Biochemist: How does a nanobody grip a helical surface where a leucine and exposed backbone lie among charged side chains? That is the problem on this flavodoxin from Inconstantimicrobium porci.

Target: MRCHMKKICIIYWSCGGAVETLAKEMKKTAESLGESVLMKNVQDAEMVDVSDAEVIVLGSPSMNDGMIEQYDMEPFVDNLKNLKNKDKQVILYGTCAFSEDDFLDVWEKRLTDYGFNVVGKIAIKDSGSEEEIRMCRNIIGENC

Starting nanobody, numbered sequentially: EVQLVESGGGLVQAGGSLRLSCVASGIDLGNHILAWYRQPPGNERDWVATIKPTGTRTADSVKGRFTVSRDNAKNTLYLQMNSLEPEDTATYYCWDLYYDIWGQGTLVTVSS

Structural biologist: Every structure and binding verdict here is computed, not measured. Initially, the binder's framework Y37 and W47 meet target S32, L33 and G34. CDR1 and CDR2 reach the target's C-terminal end, while CDR3 lies against both helices. Each variant is compared with the parent sequence, the best so far.

Biochemist: Do L97E and Y99D, in CDR3, loosen the binder's hold?

Structural biologist: Yes, the predicted hold is much weaker, with no reliable pose. L97 packs against target T29, L33 and R137, and Y99 against R134. Despite those arginines, carboxylates may be poor replacements for nonpolar surface.

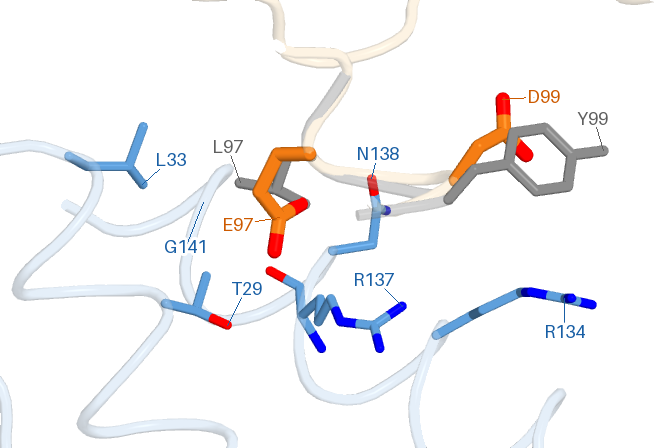
L97E and Y99D overlaid on the earlier pose near target L33, R134 and R137, with old side chains gray, new ones orange and target residues blue. Each close-up shows one of several predicted models, with close polar atoms joined by dashes; the text follows the consensus of the predictions, so the two can differ.

Biochemist: Evaluate the effect of R57A with Y99R on affinity.

Structural biologist: Predicted affinity decreases, and the pose is uncertain. In CDR2, R57 forms a salt bridge with target E35 and hydrogen-bonds to the L33 backbone. Alanine can do neither, and the new arginine might repel target R134.

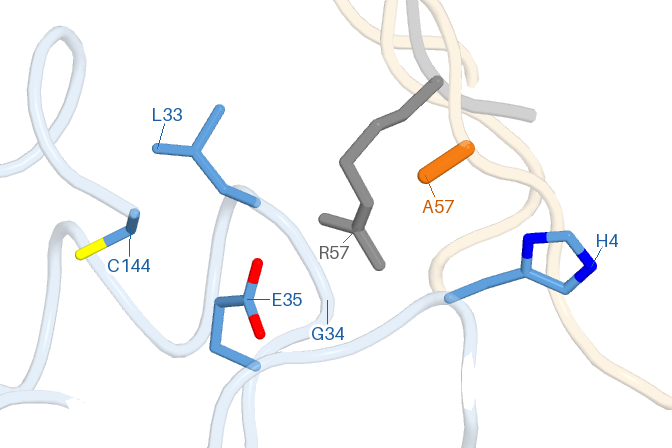
R57A near target L33, G34 and E35.

Biochemist: Do T50I and K52T, in CDR2, favour binding or disfavour it?

Structural biologist: They strongly disfavour it in the model, which finds no convincing pose. T50 rests on target L33, and K52 hydrogen-bonds to the backbone of G141 and C144. Threonine may lack lysine's reach, though either swap could be responsible.

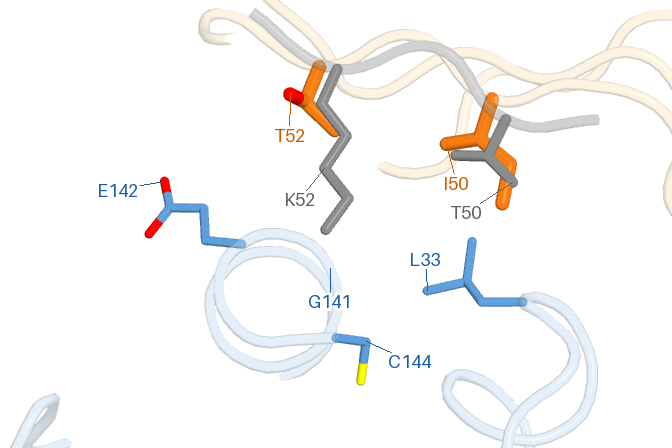
K52T and T50I near target L33, G141 and C144.

Biochemist: Does D100W, in CDR3, reduce the hold?

Structural biologist: No, the predicted hold becomes firmer, and this becomes the parent sequence. D100 forms salt bridges with target K28 and R137 but sits near the like-charged E25. Tryptophan packs against K28, T29 and R137, probably gaining by covering their hydrocarbon portions and removing that repulsion. Binder I33 and T50 make new contacts with target L33, while L97 now only grazes the target.

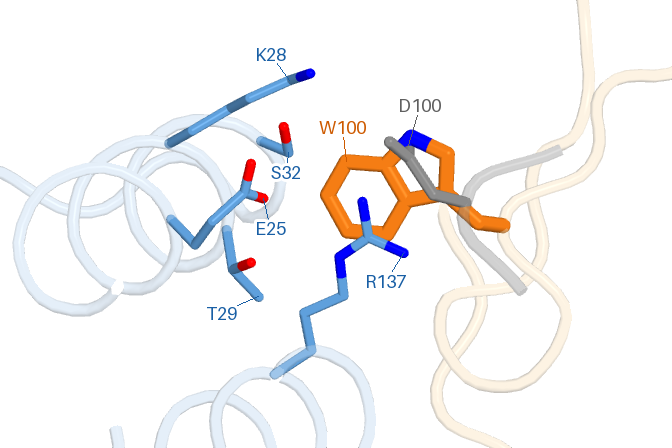
D100W near target E25, K28, T29 and R137.

Biochemist: How do D28T and W100D affect affinity?

Structural biologist: Predicted affinity falls. Binder position 28, in CDR1, has no lasting contact either way. Aspartate at 100 pairs with target R137 but is near E25 again and gives up packing on K28 and T29, the likelier cause.

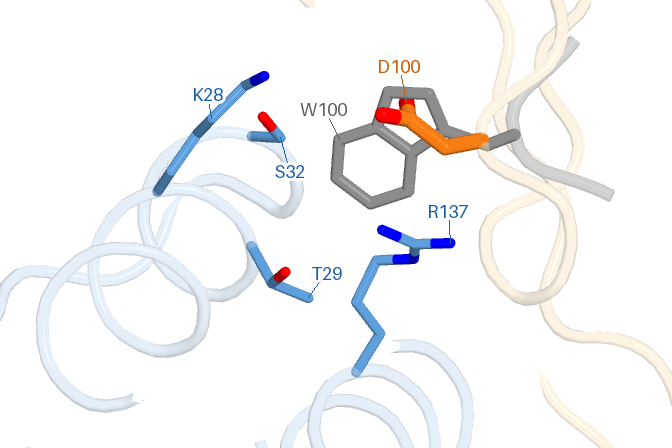
W100D near target K28, T29 and R137.

Biochemist: Is T50Q favourable or unfavourable?

Structural biologist: Unfavourable, by prediction. The parent's T50 hydrogen-bonds to the backbone of target L33, whereas glutamine merely brushes L33 and C144. Binder R57 also loses its backbone bonds to target L33 and G34, suggesting that the longer side chain disturbs its neighbours.

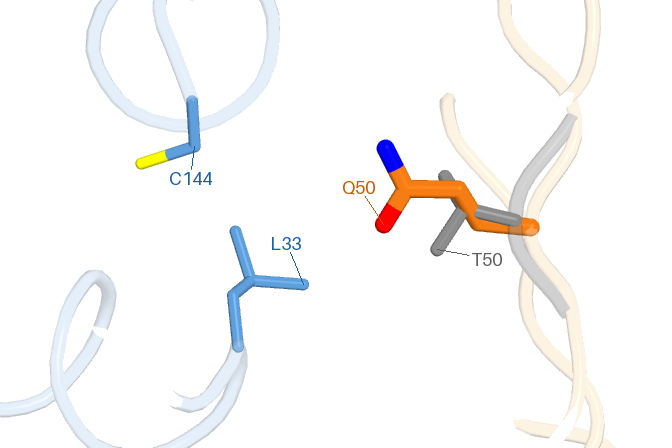
T50Q near target L33 and C144, with the old binder overlaid on the new pose.

Biochemist: Do T50W and L97D weaken the hold?

Structural biologist: Yes, the modelled hold drops sharply, leaving no dependable pose. Both positions border target L33. Tryptophan may crowd the spot where threonine bonds to the backbone, and aspartate would put charge beside a hydrophobic side chain.

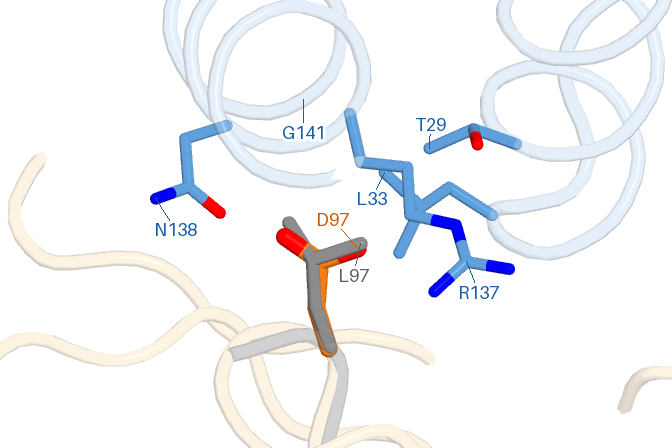
L97D overlaid on the earlier pose near target T29, L33 and R137.

Biochemist: Assess L34M with W100D.

Structural biologist: Expected affinity decreases. Binder position 34, in CDR1, stays out of steady contact. Aspartate forms a salt bridge with target K28 this time, but loses tryptophan's packing on K28 and T29. Again, ion pairing seems a poor substitute for the ring.

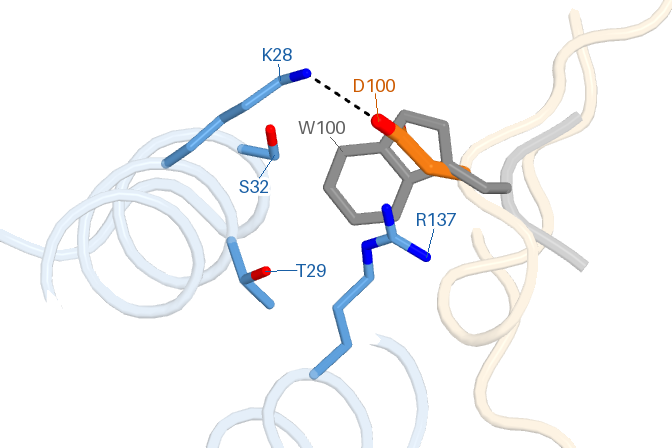
W100D near target K28, S32 and R137.

Biochemist: Does L97W help binding or hinder it?

Structural biologist: It greatly hinders predicted binding, and no trustworthy pose emerges. The parent's leucine only skims target T29, L33, R137 and G141. Since this swap comes alone, I infer that those light contacts do not mean there is room for an indole.

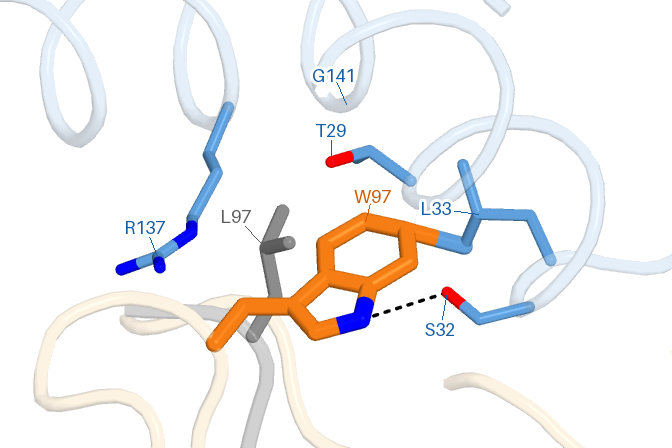
L97W near target T29, L33, R137 and G141.

Biochemist: Is the hold reduced by T50I with L97F?

Structural biologist: Yes, severely in the prediction, with the pose unresolved. Isoleucine lacks the hydroxyl that T50 can offer the backbone of target L33, and phenylalanine may crowd position 97 as tryptophan seems to. Their effects can't be separated.

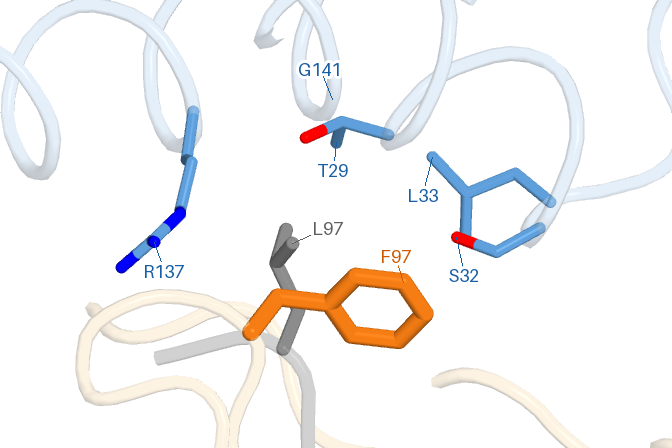
L97F near target T29, L33 and R137.

Biochemist: What do H32R and L97V do to affinity?

Structural biologist: Predicted affinity increases, and both enter the parent sequence. Binder position 32, in CDR1, has no steady contact before or after. Valine packs against target L33 and R137, which leucine only skimmed. Binder I33 shifts from target L33 to N138, K52 trades its G141 backbone bond for one to E142, and T50 loses its backbone bond. A compact side chain may seat better, although the arginine could contribute.

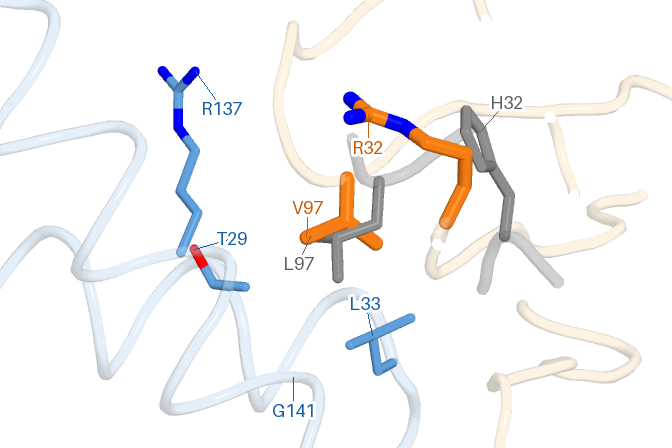
L97V and H32R, with target T29, L33, R137 and G141.

Biochemist: Do K52I and R57T favour binding?

Structural biologist: They heavily disfavour it in the model, and no pose is credible. K52 bonds to the backbone of target E142 and C144, and R57 to that of L33 while pairing with E35. Short, uncharged replacements presumably cannot keep these anchors.

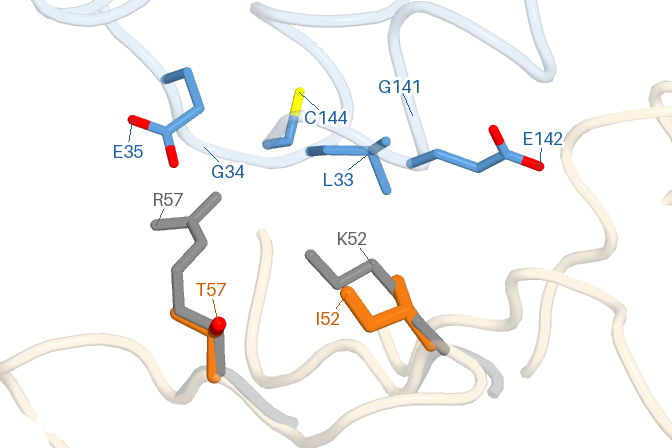
R57T and K52I overlaid on the earlier pose near target L33, E35, E142 and C144.

Biochemist: Do L29V and T54S loosen the hold?

Structural biologist: No, the computed hold is firmer, and both carry forward. Binder position 29, in CDR1, makes no persistent contact with either side chain. In CDR2, S54 just brushes target E142, where threonine had no steady contact. That hardly explains the gain.

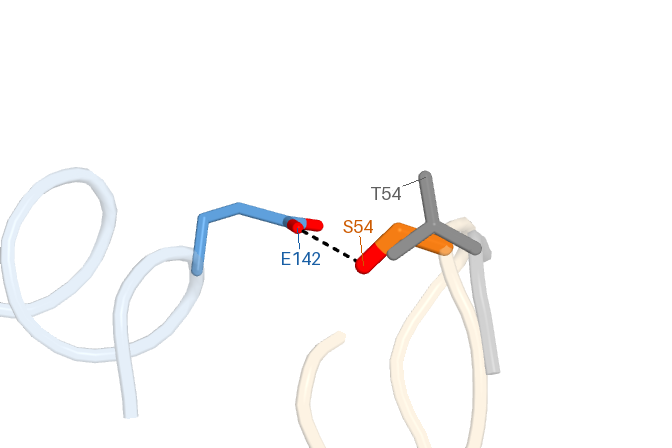
T54S near target E142.

Biochemist: Evaluate I33L with W100L.

Structural biologist: Predicted affinity decreases greatly. Binder I33 packs against target N138, G141 and E142; leucine keeps G141 and meets target L33 instead of the others. At 100, leucine retains R137 but loses K28 and T29. Both stay hydrophobic, so shape and size probably matter.

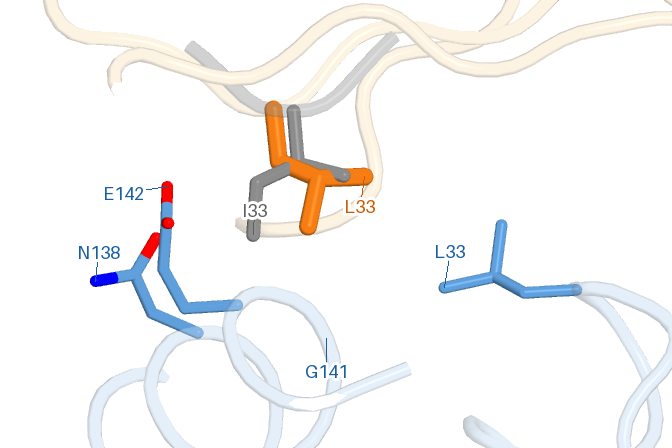
I33L near target L33, N138, G141 and E142.

Biochemist: Which way do Y98R and W100E, in CDR3, push binding?

Structural biologist: Far downward, the model says. Y98 hydrogen-bonds to target E131 and packs against R134 and N138. Arginine forms a salt bridge with E131 but loses N138. Glutamate at 100 pairs with K28 and R137, yet loses T29 and lies near E25. Exposed salt bridges compete with water and may not repay the lost aromatic packing.

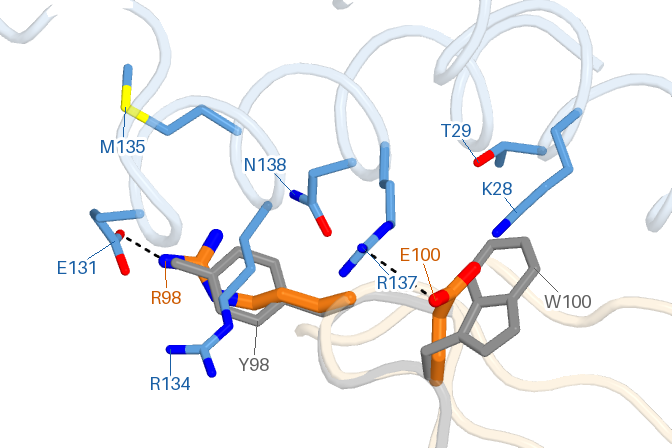
Y98R and W100E near target K28, E131, R134 and R137.

Biochemist: Do W95Y and Y99E, also in CDR3, reduce the hold?

Structural biologist: Yes, the predicted hold is far weaker. W95 packs against target S32 and L33, while tyrosine scarcely reaches S32. Glutamate at 99 exchanges packing on R134 for a salt bridge, and binder W100 loses target T29. Either swap could be the cause.

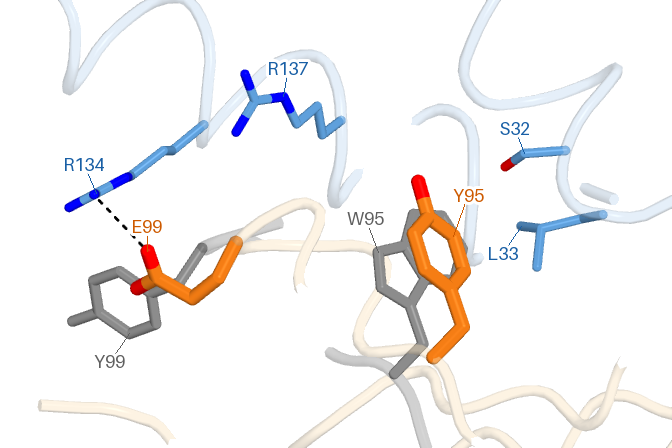
Y99E and W95Y near target S32, L33 and R134.

Biochemist: What is the effect of L34M with W95F on affinity?

Structural biologist: Predicted affinity rises, and both join the parent sequence. M34, like leucine, has no steady contact. F95 gives up tryptophan's packing on target S32 and L33, and binder T50 loses its packing on L33, so contacts don't explain the gain. Losing W95's contacts is apparently tolerable, which casts suspicion on Y99E, or tyrosine's hydroxyl, in the previous variant.

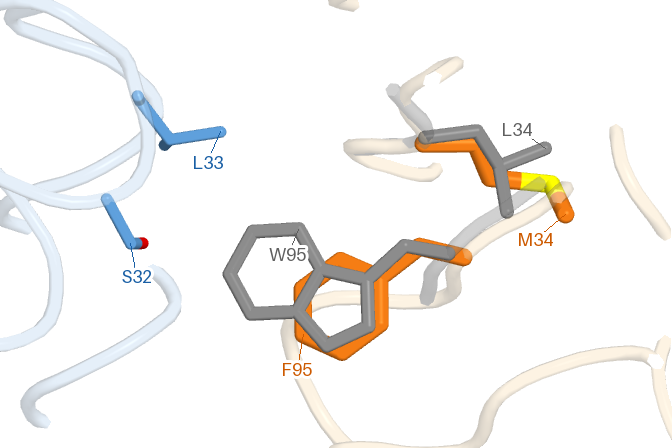
W95F and L34M, with target S32 and L33.

Biochemist: Do K52L and R57E favour binding or disfavour it?

Structural biologist: They strongly disfavour predicted binding, with no reliable pose. Leucine cannot supply lysine's hydrogen bonds to the backbone of target E142 and C144, and glutamate would face E35 with like charge where arginine forms a salt bridge.

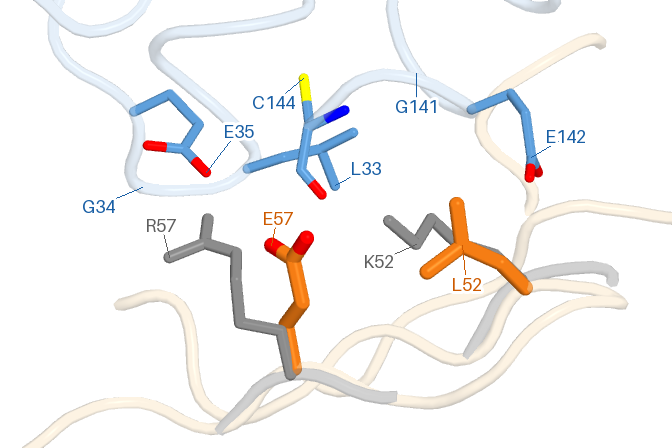
R57E and K52L overlaid on the earlier pose near target E35, E142 and C144.

Biochemist: Which design is best overall?

Structural biologist: The one carrying L29V, H32R, L34M, T54S, W95F, L97V and D100W. Its interface is confidently modelled, and its predicted binding is far better than at the start.

Final sequence: EVQLVESGGGLVQAGGSLRLSCVASGIDVGNRIMAWYRQPPGNERDWVATIKPSGTRTADSVKGRFTVSRDNAKNTLYLQMNSLEPEDTATYYCFDVYYWIWGQGTLVTVSS

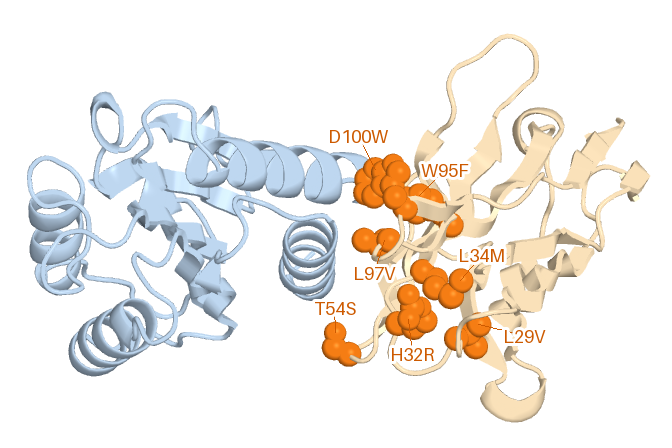
The final complex, with the target pale blue, the binder pale orange and side chains that differ from the start as orange spheres.

Biochemist: So what does this target want from a binder?

Structural biologist: The predictions favour aromatic cover for its long charged side chains: W100 over target K28, T29 and R137, with Y98 and Y99 against R134. Beside target L33, they favour a compact hydrophobe such as valine at binder position 97, and threonine at 50. Binder I33 fits against target N138, G141 and E142. Long, positive hydrogen-bond donors seem to suit 52 and 57, reaching exposed backbone and target E35, though neither is changed alone. Framework Y37 and W47, never varied, cover target S32 through G34.

The predictions argue against bulk or negative charge at 97, larger residues at 50, removing the CDR2 positive charges, and trading the aromatic rings at 98 to 100 for salt bridges. Only D100W improves the prediction in isolation; the other retained swaps come in pairs and share the credit.